The target was a YbjN domain-containing protein from Schaalia.

Target sequence: MGKFDNPPFWWGGEEPFVALPTVTYDRMRALLDEEELNYGVQESGELTFGFTPLMVWINIDDRTLRTTGVWRGSSTTEEDGATIRAFCHKVNSSQNFPKSYPQGDGSEDAPYIFVMEHSVPLTQGLNDEQLKDYFNATMGMFFGTIEDLEKELPHLVTWSEEE

Starting binder sequence: SLIRRLIQSPKKRQLFGDDDDDIDILEEWMPIMEAVIKSQKASGRDSDDFAEEFLAFLEERLEKLKKK

Backbone model:
């Protein structure tokens, strides 16, 4: 039974890797509450929140913390679809983050849109500082990226005229 | 915090509060989210339950705002 109450001297004295706390929806909600954000909780546990130009949701599974953002602008014109595709290529080829996707086929039911994603692995967990850093970085890059897109597609930014 | 500074701009303010101004904003968002759901289902990346739950949440939110 436990014959080695103390580690043998050949063990080297290195501590085992200490896992960080598990990331859960409860911890993410605590962060959103601290930031005083209005959010919804789906039956799956996924978290949703939105801003004037950006709809966001957060998914957590055993392996991945994933945040997805969708820009409010959309278009059924092929010219705008091409601009979105070129923008996605530029972001993905010149930056490490966020992953950017053109979606839609230009029909009324599926107009051309712009979607972003940022994910981190959870195999070792995250402490609260790391989780907060992830959230702040993700939101900063999403807002920064759509500001750049809005400069290329200003005619799709209909909400800036709500004054 | 960073997010708080970002959303102080009227152009970036958060949604899902009790603001009647959100009615038009959410109505514009609805077809965009429907397009996202359609694309996610076609790629097989999404759970059917989440996509429908999210859209239902938005519809319920919009209806509540329209009633007051």
């Amino acid at each position: 039974m436990g014959k080695f109450d103390n580690p043998p001297f050949w063990w080297g004295g290195e501590e085992p890797f200490v896992a960080l706390p598990t990331v859960t929806y409860d911890r993410m909600r605590a962060l959103l509450d601290e930031e005083e954000l209005n959010y919804g909780v789906q039956e799956s546990g996924e978290l949703t929140f939105g801003f004037t130009p950006l709809m966001v949701w957060i998914n957590i599974d055993d392996r991945t913390l994933r945040t997805t953002g969708v820009w409010r602008g959309s278009s059924t014109t092929e010219e705008d679809g091409a601009t979105i595709r070129a923008f996605c290529h530029k972001v993905n080829s010149s930056q490490n983050f966020p992953k950017s996707y053109p979606q839609g086929d230009g029909s009324e039911d599926a107009p051309y849109i712009f979607v972003m994603e940022h994910s981190v692995p959870l195999t070792q967990g995250l402490n609260d500082e790391q989780l907060k850093d992830y959230f702040n970085a993700t939101m900063g890059m999403f807002f920064g990226t759509i500001e750049d897109l809005e400069k290329e597609l200003p005619h799709l930014v209909t909400w800036s005229e709500e004054e | 915090s960073l997010i708080r500074r970002l959303i102080q701009s009227p152009k970036k303010r958060q949604l899902f509060g009790d603001d009647d101004d959100d009615i038009d904003i959410l109505e514009e968002w609805m077809p965009i989210m429907e397009a996202v759901i359609k694309s996610q289902k076609a790629s097989g990346r999404d759970s059917d339950d989440f996509a429908e739950e999210f859209l239902a949440f938005l519809e319920e939110r919009l209806e509540k705002l329209k009633k007051k």

All structures and binding effects described here were computed, not measured.

The first variant combined Ile25→Trp in the binder's second helix with Phe54→Met in its third. Ile25 had rested against target Arg72, and Phe54 against target Thr48, Met55 and Trp57. The pair was predicted to impair binding, so the starting design remained the incumbent, the best so far. Trp25 reached target Gly50, Phe51 and Met55 but left Arg72, while Met54 lost Met55. Either change could have been responsible.

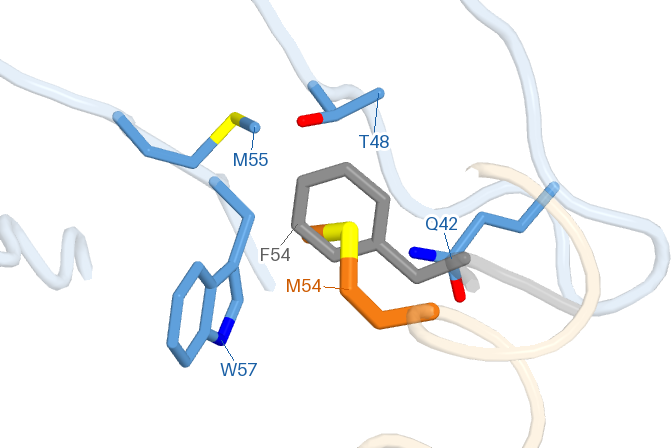
Phe54→Met beside target Gln42, Thr48, Met55 and Trp57, with the old side chain gray, the new one orange and target residues blue. Throughout, dashed lines are the polar contacts of just the one model drawn; the text follows the consensus of the predictions, so the two can differ.

Gly17→Asn altered a residue that grazed target Asn38 from the loop after the binder's first helix. This variant ranked worse. Asparagine added no firm contact, and binder Gln14 and Leu15 lost hydrogen bonds to target Glu36 and Asn38. Glycine's flexibility may have helped the loop settle.

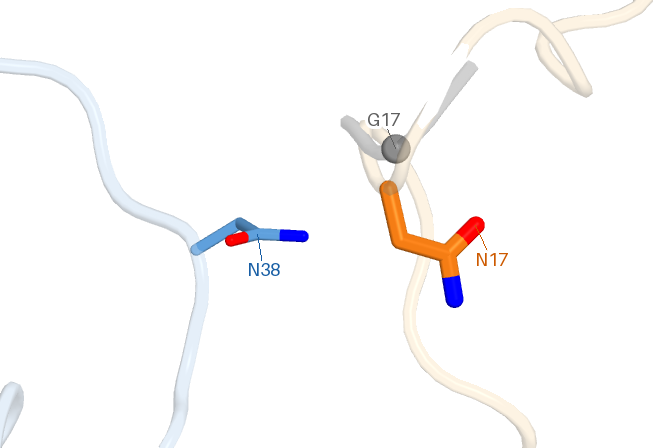
Gly17→Asn near target Asn38.

Ala35→Arg and Arg45→Ile were tried together. Ala35, in the second helix, touched target Pro111, and loop residue Arg45 formed a salt bridge with target Glu117 while lying near target Arg66. Predicted affinity decreased. Arg35 kept the proline contact, but Ile45 only brushed target Gln103. Losing the salt bridge was a possible cause, though neither substitution was tested alone.

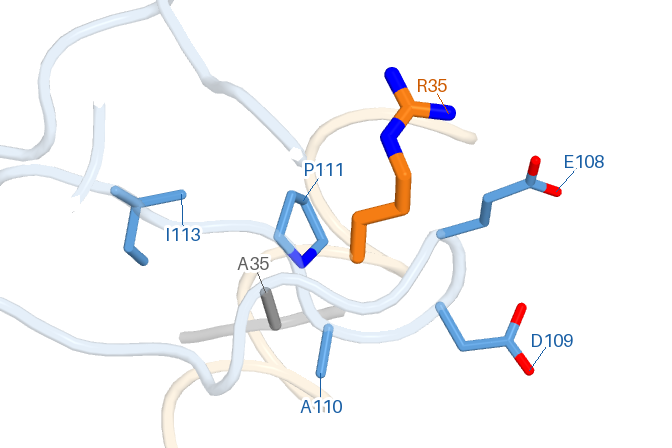
Ala35→Arg beside target Asp109, Ala110 and Pro111.

In the first helix, Leu2→Tyr replaced a side chain lying against target Asn136. Predicted affinity was essentially unchanged, and the incumbent stayed. The ring also reached target Gly140, but this extra contact apparently offered little.

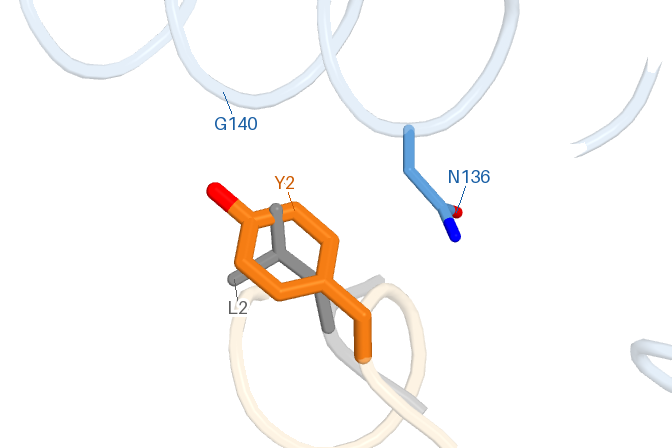
Leu2→Tyr beside target Asn136 and Gly140.

Phe16→Arg changed a loop residue nestled against target Phe49 and Met55. The predicted effect was negative. Arginine abandoned both for target Asn38, and binder Gln14 and Leu15 each lost a hydrogen bond. A charged side chain probably could not replace the ring on this nonpolar patch.

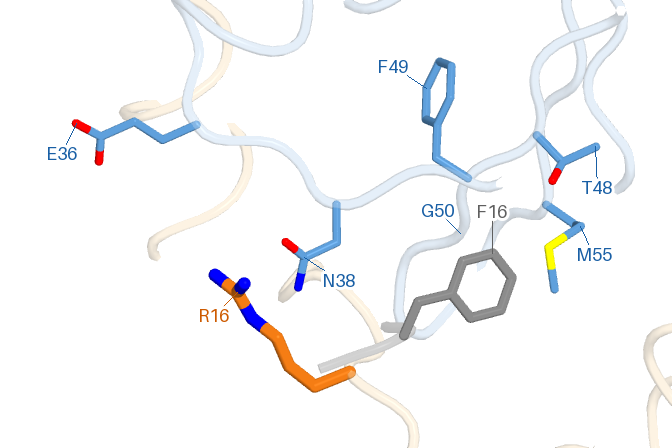
Phe16→Arg near target Asn38, Phe49 and Met55.

Ile3→Leu, in the first helix, came with Trp29→Phe, in the second. Ile3 touched target Glu35, Leu37, Phe51, Phe135 and Met139. Trp29 covered target Pro53 to Met55 and Val70 to Arg72, and hydrogen-bonded to the Thr52 backbone. The variant was predicted to bind better and became the incumbent. Leu3 traded Glu35 and Phe51 for Phe143, while Phe29 retained Leu54, Met55, Val70 and Arg72. Binder Ile32 gained target Val70, Ser74 and Ile113, so the smaller ring may have let the helix seat differently, although the credit could not be divided.

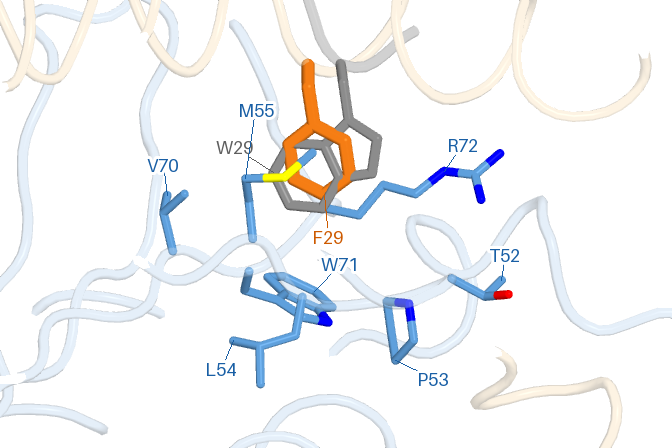
Trp29→Phe among target Leu54, Met55, Val70 and Arg72.

Asp24→Lys reversed a charge at a second-helix position with no lasting target contact. It ranked about the same and was not kept. Lysine found no partner either, which likely explained the indifference.

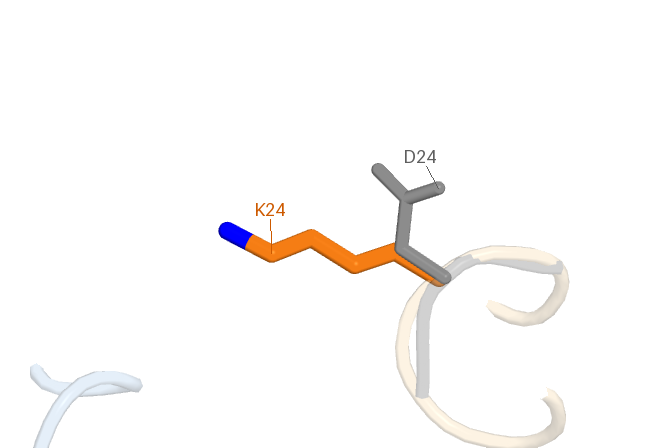
Asp24→Lys, with no target residue close enough to draw.

Phe50→Ile, in the third helix, replaced a ring set against target Glu46 and Trp57. Predicted affinity increased, and Ile50 was carried forward. It kept both partners, while binder Pro31 gained target Pro111. A compact side chain may have fitted more easily, but the contacts gave no clear explanation.

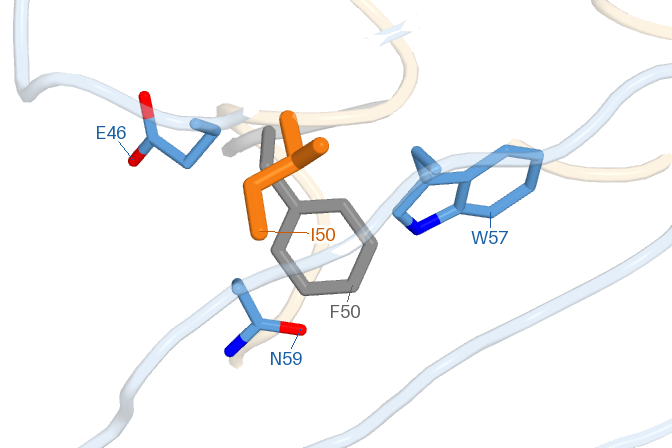
Phe50→Ile beside target Glu46, Trp57 and Asn59.

Leu6→Lys placed a charge where the first helix leaned on target Phe143. The variant was predicted to bind worse. Lysine left the ring and came only fleetingly near target Glu147, apparently giving up hydrophobic contact without earning a salt bridge.

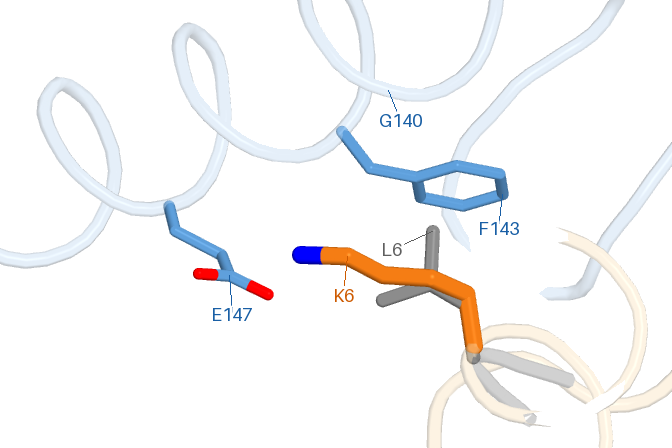
Leu6→Lys near target Phe143 and Glu147.

Phe54→Val returned to the third-helix position touching target Thr48, Met55 and Trp57. It was predicted to improve binding and joined the incumbent. Valine kept only Trp57, but binder Phe29, Glu53 and Phe57 gained contacts with target Val70, Ser44 and Gln42, respectively. A short side chain perhaps let its neighbours approach more closely, which the longer methionine tried earlier might not have allowed.

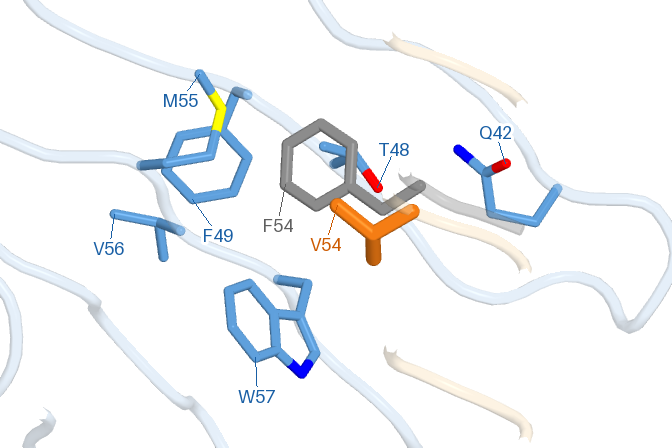
Phe54→Val near target Thr48, Met55 and Trp57.

Phe16→Glu was paired with Phe57→Trp. In the incumbent, Phe16 touched target Thr48, Phe49 and Met55, while Phe57, in the third helix, lay over target Gly40, Gln42 and Thr48. The combination ranked worse. Trp57 of the binder preserved all three contacts, whereas Glu16 lost its patch and the loop shed hydrogen bonds. As with arginine, a charge at position 16 was the likelier cause.

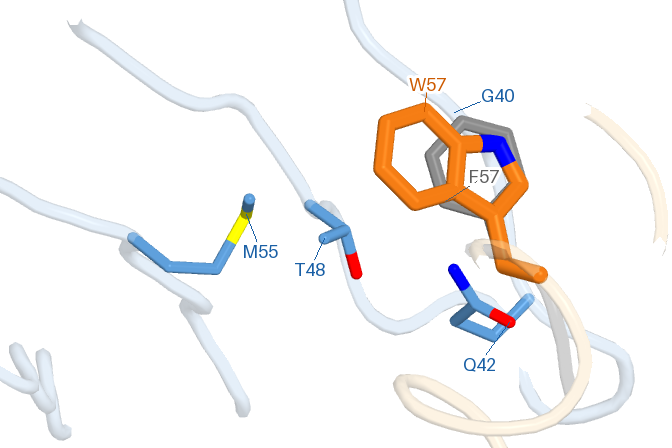
Phe57→Trp over target Gly40, Gln42 and Thr48.

Met33→Phe put a ring on the second helix where methionine met target Trp57. The predicted effect was neutral, so Met33 stayed. Phenylalanine added target Met55 and Val70, but binder Leu-sized space nearby went unused as Val36 lost Trp57, and the changes may have cancelled.

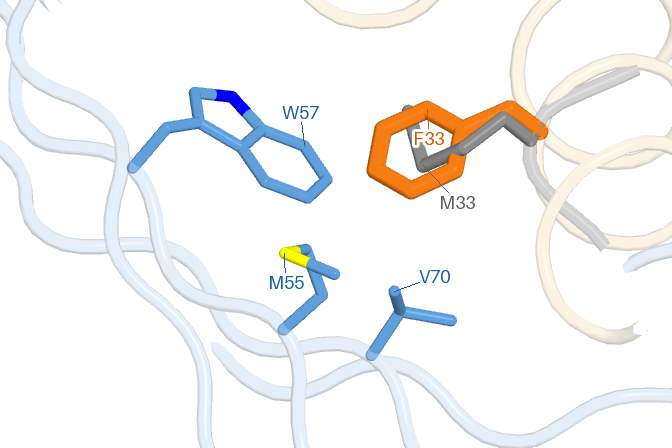
Met33→Phe beside target Met55, Trp57 and Val70.

Phe16→Arg and Phe57→Thr together removed the ring against target Thr48, Phe49 and Met55 and the ring over target Gly40, Gln42 and Thr48. Predicted affinity decreased sharply. Arg16 made just a backbone hydrogen bond to target Asn38, Thr57 scarcely reached Gln42, and binder Gln14 and Leu15 lost three hydrogen bonds. The drop exceeded that for Arg16 alone in an earlier background, suggesting that stripping both rings compounded the cost.

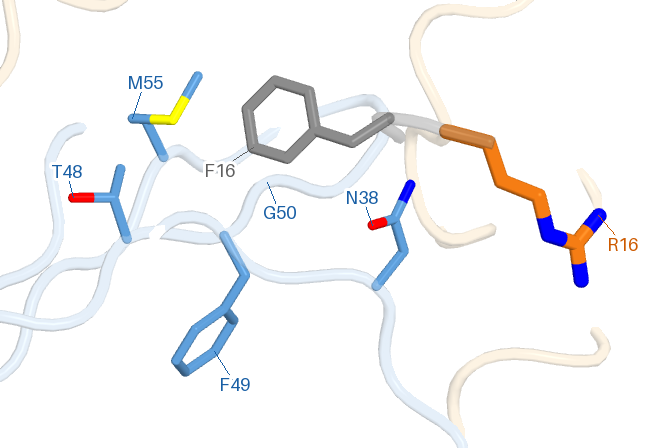
Phe16→Arg near target Asn38, Thr48, Phe49 and Met55.

Met33→Leu accompanied Glu53→Ser. Met33 touched target Trp57, while Glu53, in the third helix, contacted target Gln42 and hydrogen-bonded to Ser44 despite the nearby negative charge of Glu46. These substitutions were predicted to impair binding. Leu33 kept Trp57, but Ser53 lost the hydrogen bond. Glutamate's reach may have outweighed its charge repulsion, though the leucine could also have contributed.

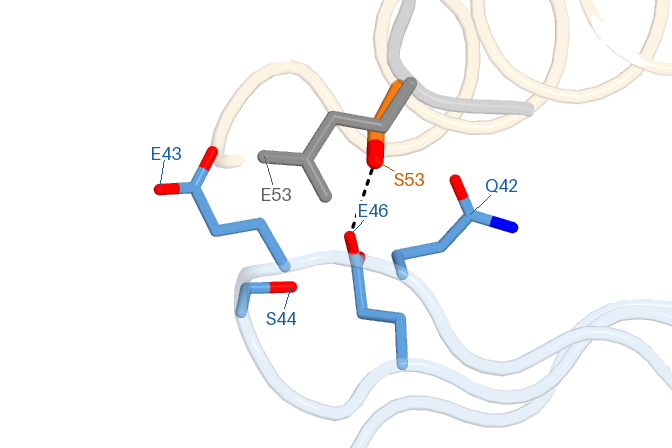
Glu53→Ser near target Gln42, Ser44 and Glu46.

Arg4→Lys altered a first-helix residue hydrogen-bonded to the backbone of target Glu35. The variant ranked level with the incumbent and was set aside. Lysine instead formed a salt bridge with target Glu36, so either positive side chain seemed to suit this acidic spot.

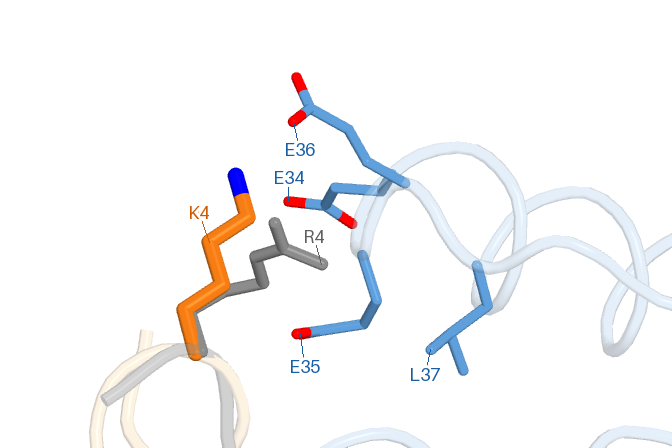
Arg4→Lys beside target Glu35 and Glu36.

Leu15→Phe was combined with Phe57→Ile. Leu15 lay against target Gly50 and Phe51, its backbone hydrogen-bonded to Asn38 and Gly50, and Phe57 covered target Gly40, Gln42 and Thr48. Predicted binding hardly changed, and neither was adopted. Phe15 gained target Met55 but lost the Asn38 bond, while Ile57 merely skimmed Gln42. A gain at one position might have masked a loss at the other.

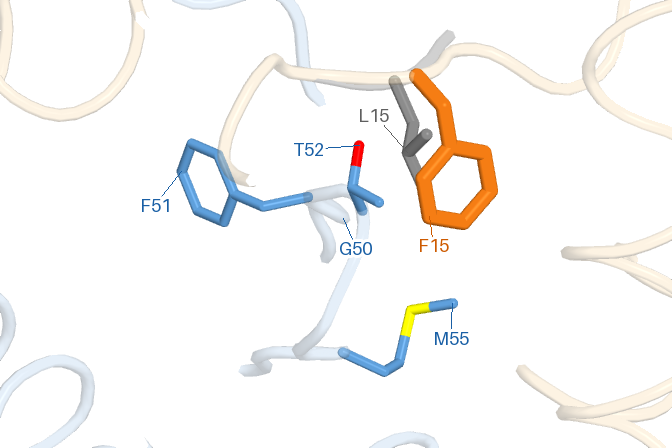
Leu15→Phe beside target Gly50, Phe51 and Met55.

Val36→Leu, in the second helix, was tried with Arg61→Gln, in the third. Val36 touched target Trp57, and Arg61 had no persistent partner. The predicted effect was positive, and both entered the incumbent. Leu36 held Trp57 and extended to target Gln103, while binder Ala35 regained target Pro111. Gln61 stayed off the interface, making better filling by leucine the more plausible, though untested, explanation.

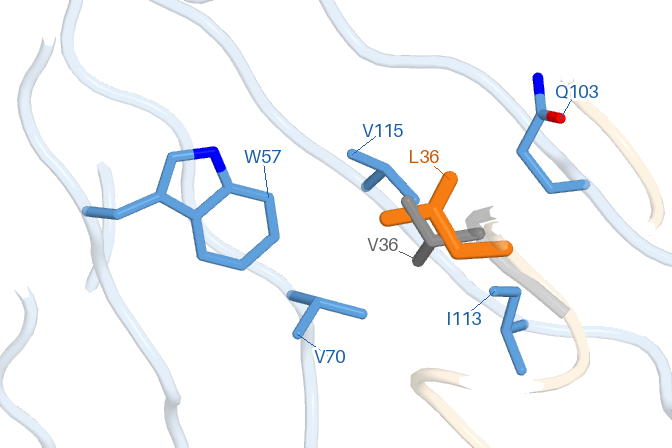
Val36→Leu among target Trp57, Val70, Gln103 and Ile113.

Glu34→Arg and Leu58→Trp changed a second-helix residue at the fringe of target Asp109 and a third-helix residue against target Met55. This variant ranked worse. Arg34 found no stable partner. Trp58 added target Thr48 and Phe49, but binder Gln14 and Leu15 lost three hydrogen bonds. The large ring may have crowded the loop, whose Phe16 used the same patch, although its effect was not isolated.

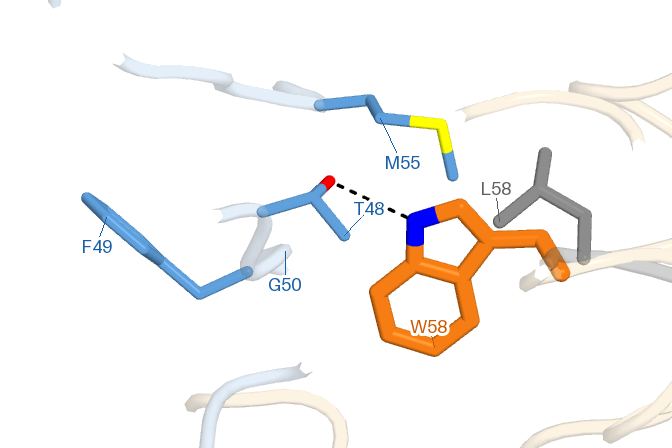
Leu58→Trp beside target Thr48, Phe49 and Met55.

The best design overall carried Ile3→Leu, Trp29→Phe, Val36→Leu, Phe50→Ile, Phe54→Val and Arg61→Gln. It was predicted to bind far better than the start, with a confidently modelled interface.

Final binder sequence: SLLRRLIQSPKKRQLFGDDDDDIDILEEFMPIMEALIKSQKASGRDSDDIAEEVLAFLEEQLEKLKKK

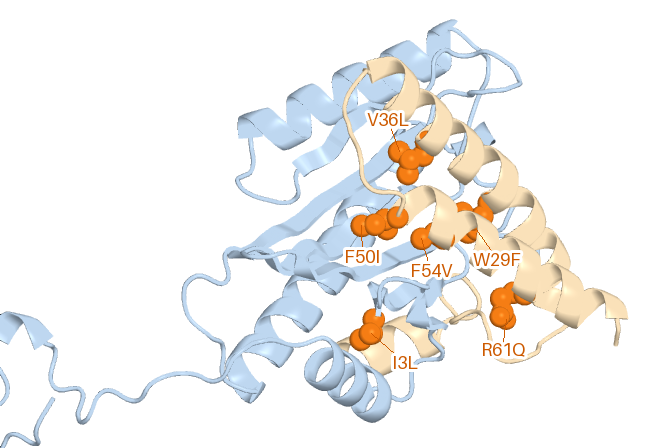
The final complex, with the target pale blue, the binder pale orange and side chains differing from the start as orange spheres.

The predictions favored three regions of contact. In the first helix, binder Leu3 and Leu6 supplied nonpolar side chains to target Leu37, Phe135, Met139 and Phe143, with a positive residue at position 4 beside target Glu35 and Glu36. In the loop, binder residues 13 to 15 hydrogen-bonded to target Asn38, Gly50 and Thr52, supported by Phe16 against target Phe49 and Met55 and by glycine at position 17. Many variants that ranked worse disturbed these bonds.

Across the other two helices, the predictions favored moderately sized hydrophobic residues: binder Phe29 and Ile32 near target Val70, and binder Met33, Leu36, Ile50 and Val54 around target Trp57. Binder Glu53 provided a polar link to target Ser44, and an aromatic residue at binder position 57 covered target Gly40 and Thr48. The changes to avoid were charges at binder positions 6 and 16, and probably tryptophan at 25 or 58. More contacts alone did not raise predicted affinity, and at positions 50 and 54 smaller side chains ranked better.